# A nanobody against a NifU domain, one step at a time

A cysteine sits in a loop of the target, just where a strand ends and a helix begins, and the nanobody described here is modelled against the surface around it. The target is a NIF system FeS cluster assembly NifU N-terminal domain-containing protein.

Target sequence: MYSPEVLDHFQAPRNVGEIADADAIGEVGNPISGNNIKLYLKIDDERITDARFRTFGCAASIAASSKLTEIIIGQTLEDAQQIQNDTVAEALGGLPPTKMHCSAMAADGVHTAVENYRKRQGLS

Starting nanobody: QLQLVESGGGLVQAGGSMRLSCAASGSIYNYTIGWHRQAPGKQRELVAAILRHVLFIDDSVKGRFTISRDNTKNTVYLQMNSLKVEDTAVYYCARYSPDTKEYEYWGQGTQVTVSS

The predicted pose of the binder on its target:
């Protein structure tokens, strides 16, 4: 049984969409055969100023992606990289053990986006 | 008032495919539209939903059902593949209201019957 926070974020997700001129993009999962998240970030002075996402998945995956965007907007890139696999699940009031991978996928999304951003800056 | 009308149901053999349509009388792009089903003697259950680029598919139909939208027709589709007898139900579409935290504007439903 999902918490009230999970149900809210599943049925009315926040920050849905794309960012056309995103500073970083992180994509995790397999869009053909499974759940996926594509996370778009705007970054200014090493701080996330906007985050939006697209996703295909179960209720827990959608809720985790939605909650993740609320957590990371306003964070530094350093803080966002410290988000653990269970951080989003805890912020949602918990997830069933069989759905904890959805919280991990959300965390991987922001880690991937920040890593991609860092790589691009190192090459410019 | 927003009206939602389901169509596309009928009789199909197990293993077959069917596409349902949910036609809306107005714009639905910025609203969650959910496909629900109710088998005889069971509670209505959400099987798929769409809000812009966020797509939900219930675990029981994952890999077999997909949901899509055509904004020019204000229509949401449920593509059902590899149908099973247990998919037999009346299928409804509805719009989620964040204010009430409930689905509203239920259509009349379309019967899907899967025979062995």
């Amino acid at each position: 049984m999902y918490s009230p926070e999970v149900l809210d974020h599943f049925q009315a997700p926040r920050n849905v969409g794309e960012i056309a001129d995103a500073d970083a993009i992180g994509e995790v999962g397999n869009p053909i055969s499974g759940n996926n998240i594509k996370l778009y970030l705007k970054i200014d002075d090493e701080r996330i100023t906007d985050a939006r996402f697209r996703t295909f998945g179960c209720a827990a995956s959608i809720a985790a992606s939605s909650k993740l965007t609320e957590i990371i907007i306003g964070q530094t890139l350093e803080d966002a990289q410290q988000i653990q696999n269970d951080t989003v699940a805890e912020a949602l009031g918990g997830l069933p053990p069989t759905k904890m991978h959805c919280s991990a996928m959300a965390a991987d999304g922001v880690h991937t986006a920040v890593e991609n951003y860092r790589k691009r800056q190192g090459l410019s | 008032q927003l009206q939602l009308v389901e169509s596309g149901g009928g009789l199909v053999q197990a293993g077959g495919s069917m596409r349902l349509s949910c036609a809306a009388s107005g714009s639905i792009y910025n609203y969650t539209i959910g496909w629900h089903r109710q088998a005889p003697g069971k509670q209505r259950e959400l099987v798929a939903a769409i809000l812009r680029h966020v797509l939900f598919i219930d675990d029981s139909v994952k890999g077999r059902f997909t949901i899509s939208r055509d904004n020019t027709k204000n229509t949401v589709y449920l593509q059902m593949n590899s149908l099973k007898v247990e998919d037999t139900a009346v299928y409804y579409c509805a719009r989620y209201s964040p204010d009430t935290k409930e689905y509203e504007y239920w259509g009349q439903g379309t019967q899907v019957t899967v025979s062995s």

Residues are numbered sequentially along each chain, not by an antibody scheme. Every structure and every shift in binding below comes from computation, and none from experiment.

At the start, the binder's CDR2 runs beside a target strand, making backbone hydrogen bonds with target T55 and G57, while CDR1 and CDR3 meet target Q11 on a helix. Each step alters the incumbent, the best design so far, and is compared with it. Substitutions carry forward only when a variant ranks higher.

## CDR2 and the surface around the target strand

Step 1. What follows from F to V at position 56 of the binder?

Prediction: The variant ranks far lower. Binder F56 nestles among target F10, C58, A59 and I62, and with valine the complex cannot be placed reliably. The shorter side chain probably leaves this nonpolar hollow underfilled.

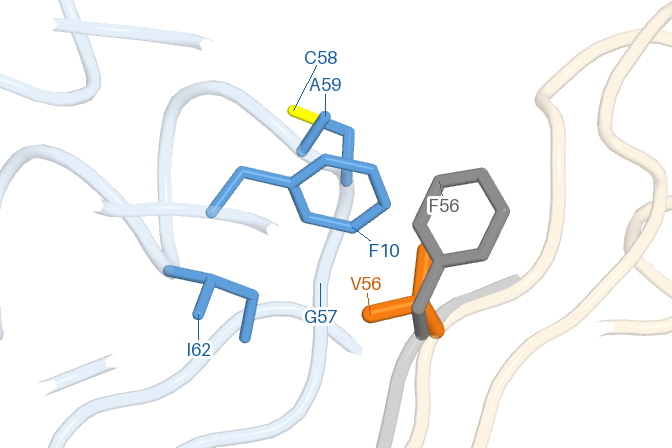
F to V at position 56, with the old side chain gray, the new one orange, and target F10, G57, C58, A59 and I62 blue. In every panel, a dashed line is a polar contact in that particular model; the text goes by what most predictions agree on, which may be fewer bonds.

Step 2. How does H to L at position 53 fare?

Prediction: It ranks about level, so the incumbent stays. Leucine keeps histidine's contact with target R54 and its backbone hydrogen bond to target T55, and also reaches target E18. A backbone bond needs no particular side chain, which may explain the tolerance.

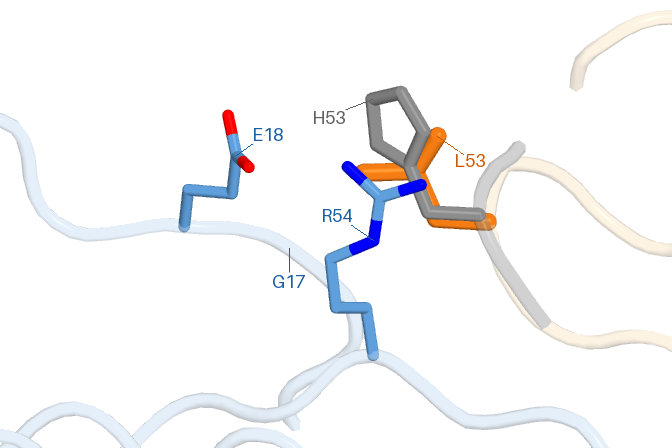
H to L at position 53, beside target G17, E18 and R54.

Step 3. What does L to D at position 51 do?

Prediction: This design comes out behind. Leucine rests against target P13, whereas aspartate finds no lasting partner, plausibly because a charge suits the proline ring poorly. Binder T32, L46 and R52 also lose interactions, and new ones at binder H53 and Y96 apparently do not compensate.

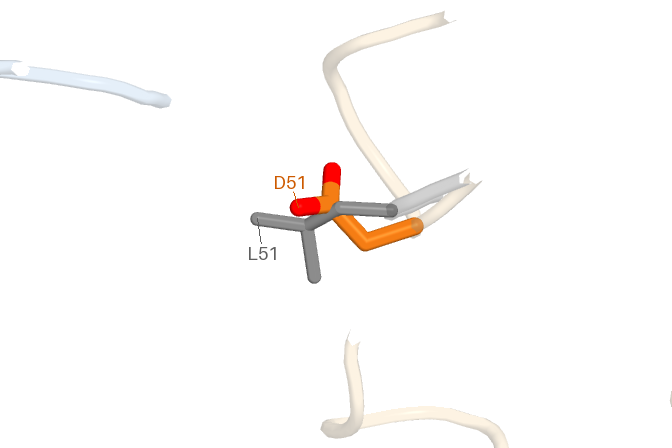
L to D at position 51, with the old binder laid onto the new pose.

## CDR3 and target Q11

Step 4. Where does Y to D at position 96 rank?

Prediction: Far lower than the incumbent. Tyrosine lies against target Q11, and the aspartate variant has no dependable binding arrangement. A small, charged group is probably a poor replacement for the ring's broad surface.

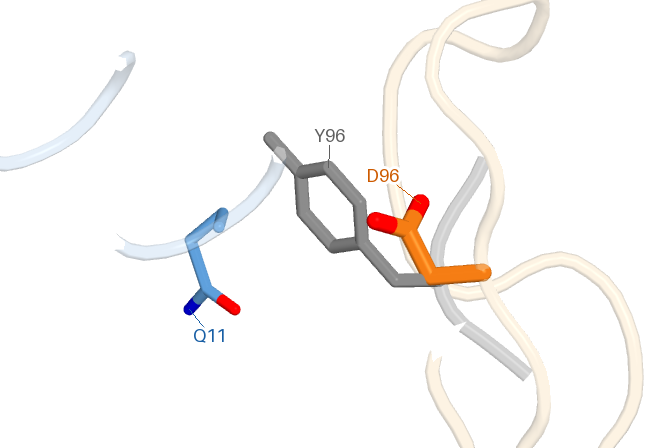
Y to D at position 96 near target Q11, with the variant laid onto the earlier design's pose.

Step 5. What about Y to E at position 96?

Prediction: It too comes out far behind. The tyrosine contact with target Q11 again gives way to an uncertain complex. Glutamate reaches one carbon further than aspartate, so charge seems a likelier problem than length alone.

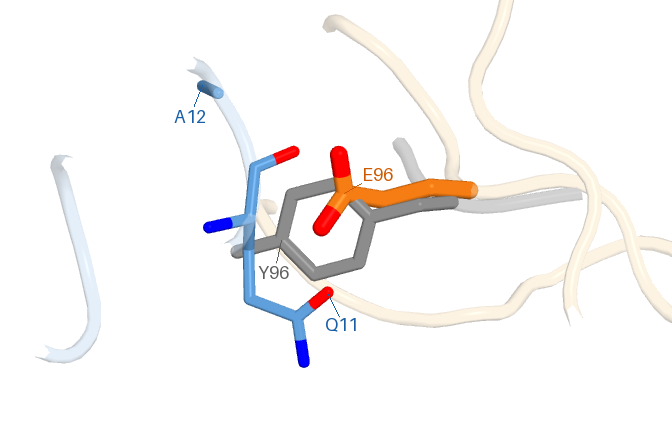
Y to E at position 96 near target Q11 and A12, with the variant laid onto the earlier design's pose.

Step 6. What is the effect of K to N at position 101?

Prediction: The design ranks far lower. Lysine only grazes target D8, yet the asparagine variant cannot be positioned with confidence. Losing an attraction between opposite charges might contribute, but so faint a contact does not explain so large a drop.

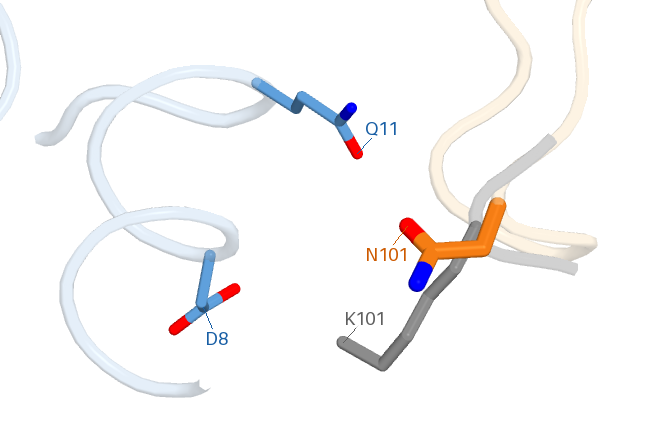
K to N at position 101, with target D8 and Q11.

## The two ends of CDR2

Step 7. How does I to F at position 57 compare?

Prediction: It comes out far behind. Isoleucine leans on target F56 and makes a backbone hydrogen bond with target G57. Phenylalanine keeps the bond but loses the contact with the target's ring, suggesting that shape matters here beyond simple hydrophobicity.

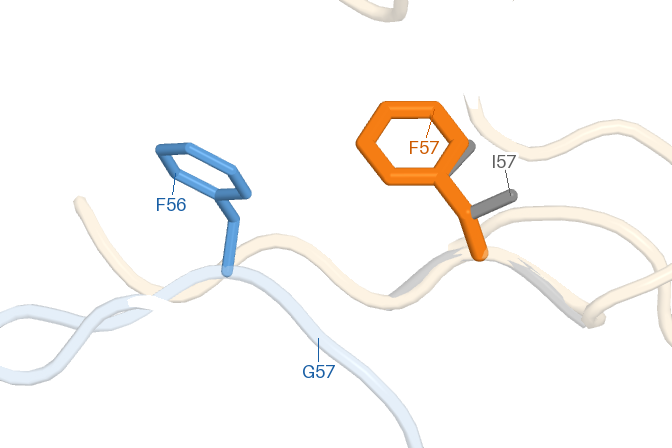
I to F at position 57, beside target F56 and G57.

Step 8. What happens with L to F at position 51?

Prediction: The variant ranks higher and becomes the incumbent. Leucine touches only target P13, while phenylalanine spans target P13 and V16. The wider nonpolar cover seems to outweigh the loss of hydrogen bonds from binder R52 to target V16 and from binder I57 to target G57.

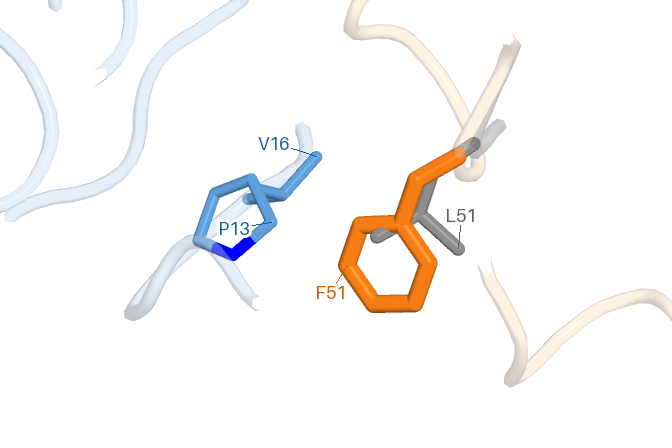
L to F at position 51, with target P13 and V16.

## The target surface from Q11 to V16

Step 9. With binder F51 in place, how does Y to H at position 96 fare?

Prediction: It ranks lower. Both rings contact target Q11, so the contacts alone do not account for the difference. Histidine is smaller and more polar, and may cover the glutamine less well.

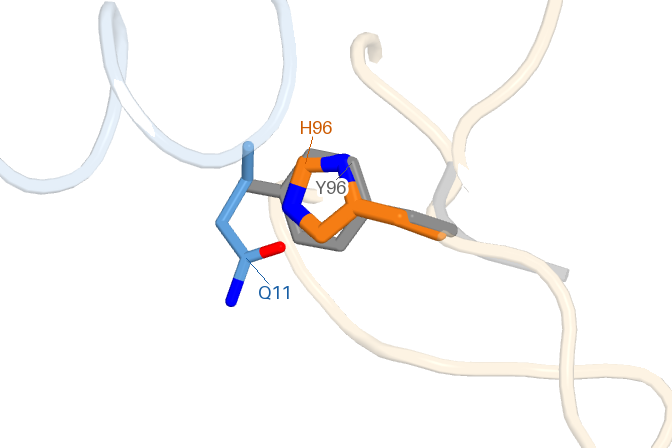
Y to H at position 96, next to target Q11.

Step 10. What comes of pairing H to N at position 53 with V to H at position 54?

Prediction: The pair comes out far behind, with no trustworthy placement. In the incumbent, binder H53 lies along target R54, and binder V54 tucks among target V16, F53, T55 and I62. A larger, polar histidine could crowd that mostly nonpolar pocket, although neither substitution is tested alone.

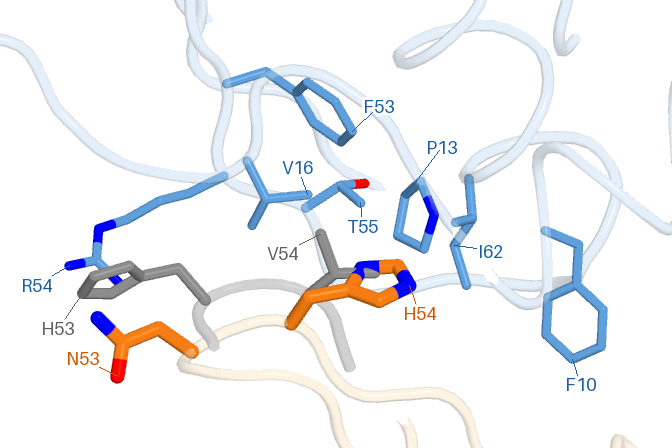
H to N at position 53 and V to H at position 54, among target residues including V16, F53, R54, T55 and I62.

Step 11. What about T to M at position 32, in CDR1, together with Y to L at position 96?

Prediction: This variant comes out ahead, and both substitutions carry forward. Threonine's hydrogen bond to the backbone of target Q11 gives way to a methionine contact with target P13, while leucine takes tyrosine's place against target Q11. Binder I57 regains its bond to target G57 and binder K101 meets target Q11, as binder P98 and Y103 let go of target A12 and Q11. Added nonpolar contact is a plausible cause, but the credit belongs to the pair.

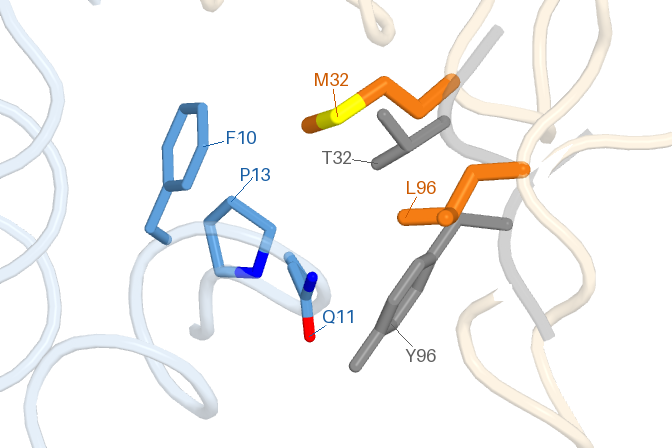
T to M at position 32 and Y to L at position 96, with target F10, Q11 and P13.

Step 12. Where does F to R at position 51, combined with L to F at position 96, rank?

Prediction: Far lower. Arginine hydrogen-bonds to the backbone of target P13 but gives up the ring's cover of target P13 and V16. Binder position 96 still touches target Q11, though binder K101 no longer does. The lost cover is a likely contributor, but the two effects cannot be separated.

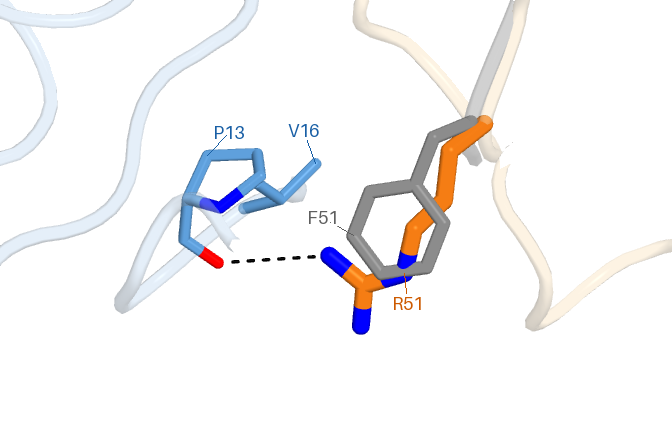
F to R at position 51, beside target P13 and V16.

Step 13. What follows from F to S at position 51 plus R to S at position 52?

Prediction: The design falls far behind. Binder F51 contacts target P13 and V16, and binder R52 also meets that valine, but with two serines no convincing complex emerges. Together they probably offer this nonpolar patch too little surface.

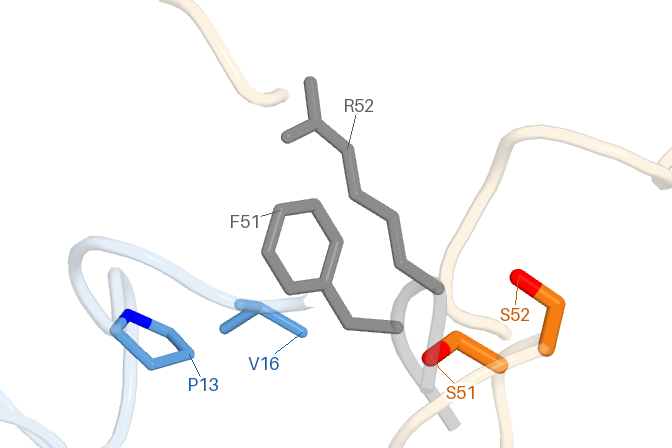
F to S at position 51 and R to S at position 52, with target P13 and V16.

## The strand pairing and its neighbouring loop

Step 14. How does L to I at position 55 fare?

Prediction: It ranks lower. Both residues touch target F56 and make backbone hydrogen bonds with target T55 and G57, so the contacts leave the result unexplained. Branching closer to the backbone may fit less comfortably.

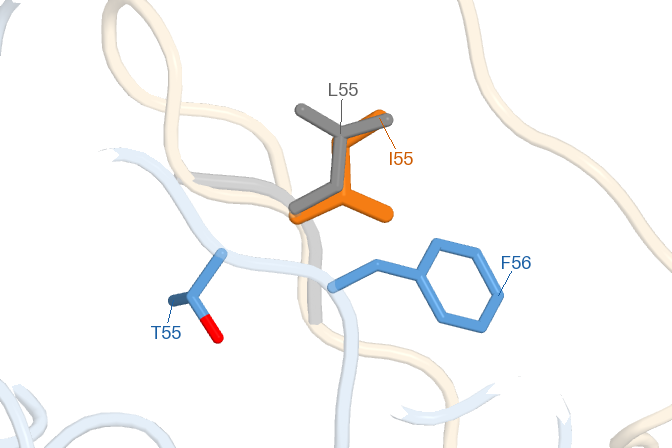
L to I at position 55, beside target T55 and F56.

Step 15. What happens when I to L at position 57 accompanies L to R at position 96?

Prediction: The combination comes out far behind. The old side chains rest on target F56 and Q11 respectively, and the variant's placement is unresolved. Altered branching at 57, a new charge at 96, or both could be responsible.

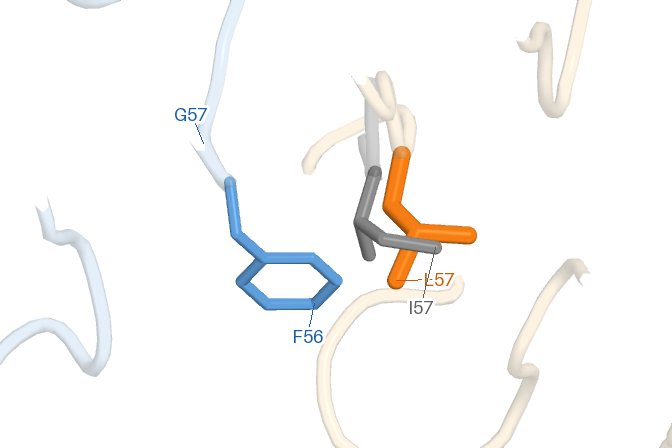
I to L at position 57, with target F56 and G57.

Step 16. What about H to Y at position 53 with L to M at position 96?

Prediction: The ranking is essentially unchanged, and the incumbent stays. Tyrosine keeps histidine's interactions with target G17, R54 and T55 and adds target E18, while methionine, like leucine, meets target Q11. Binder K101 gains a salt bridge to target D8. Extra contacts evidently need not improve predicted binding.

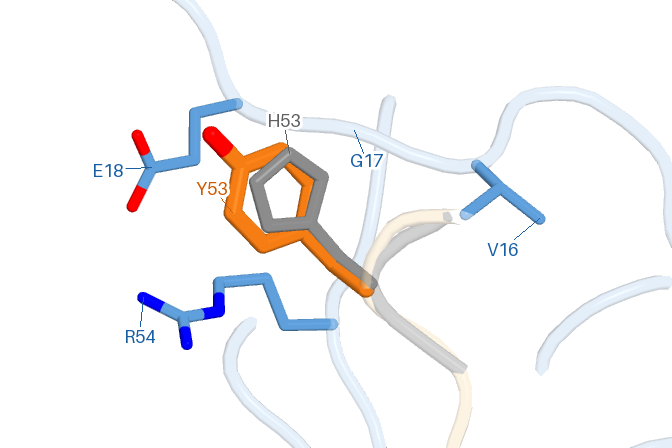
H to Y at position 53, near target V16, G17, E18 and R54.

Step 17. What does I to Y at position 57 do?

Prediction: The variant ranks far lower. Isoleucine fits against target F56 and bonds to the backbone of target G57, whereas tyrosine yields no reliable arrangement. Taken with step 7, this suggests that an aromatic ring is too bulky here.

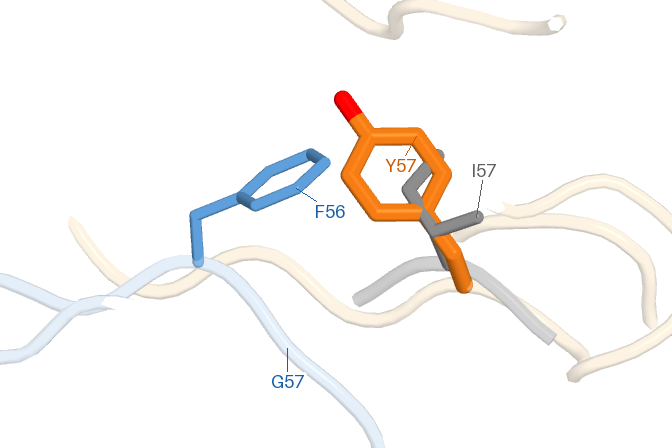
I to Y at position 57 near target F56 and G57, with the variant laid onto the earlier design's pose.

Step 18. How does R to Q at position 52 compare?

Prediction: It comes out ahead and becomes the incumbent. Arginine lies against target V16, which glutamine only brushes, and framework K62 of the binder gains a contact with target S33. These changes do not clearly explain the gain, though shedding a long, charged side chain beside a nonpolar patch may help.

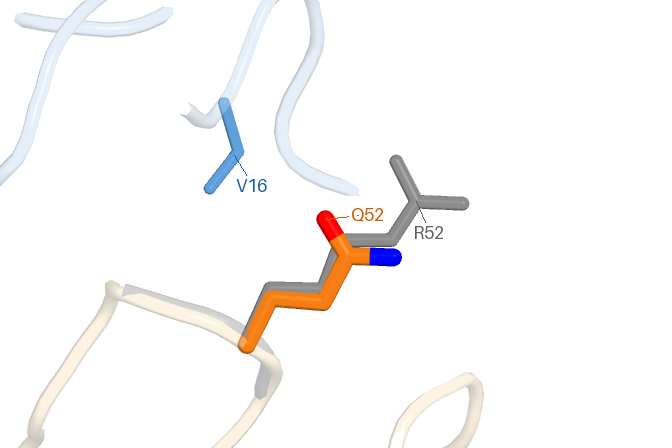
R to Q at position 52, next to target V16.

Step 19. What is the effect of L to T at position 55?

Prediction: The design ranks far lower. Leucine covers target F56 while its backbone pairs with target T55 and G57, and the threonine variant cannot be placed with any assurance. Threonine branches near the backbone, like isoleucine, but is also smaller and polar, which may explain its larger drop.

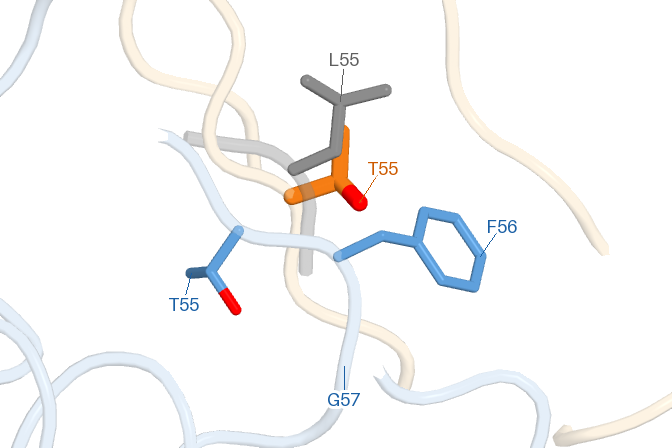
L to T at position 55, with target T55, F56 and G57.

## The whole interface

The best design ranks far higher than the start, and its modelled interface is confident. It carries T to M at position 32, L to F at position 51, R to Q at position 52 and Y to L at position 96.

Final nanobody: QLQLVESGGGLVQAGGSMRLSCAASGSIYNYMIGWHRQAPGKQRELVAAIFQHVLFIDDSVKGRFTISRDNTKNTVYLQMNSLKVEDTAVYYCARLSPDTKEYEYWGQGTQVTVSS

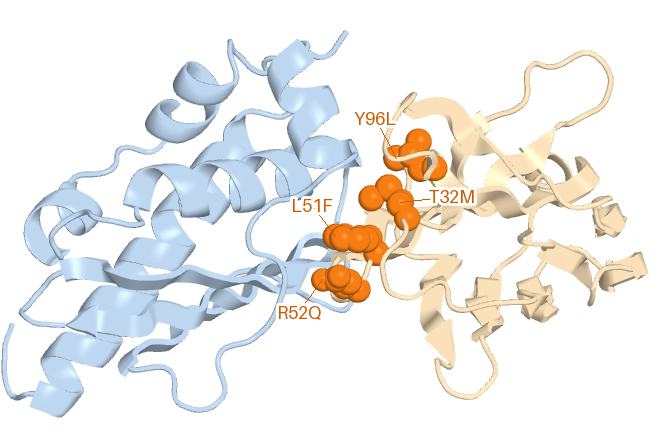
The final complex, with the target pale blue, the binder pale orange, and side chains that differ from the start as orange spheres.

The predictions favor a binder whose CDR2 backbone pairs with target T55 and G57 and bears closely fitted nonpolar side chains. Binder F56 fills the hollow by target C58, binder V54 occupies the adjoining pocket, and binder L55 and I57 rest on target F56. Phenylalanine at binder position 51 covers target P13 and V16. Binder M32 and L96 are favored as a pair around target Q11 and P13, glutamine is preferred to arginine at 52, and lysine is worth keeping at 101. Position 53 tolerates leucine, and tyrosine alongside M96. The salt bridge from binder D59 to target K99 appears in both the starting and final designs, but its value is untested.

On the binder, the predictions argue against shrinking 56, aromatic rings at 57, branching near the backbone at 55, and acids or histidine at 96. Charged or small polar residues at 51 and histidine at 54 also look unfavorable, although apart from aspartate at 51 that evidence comes from paired substitutions.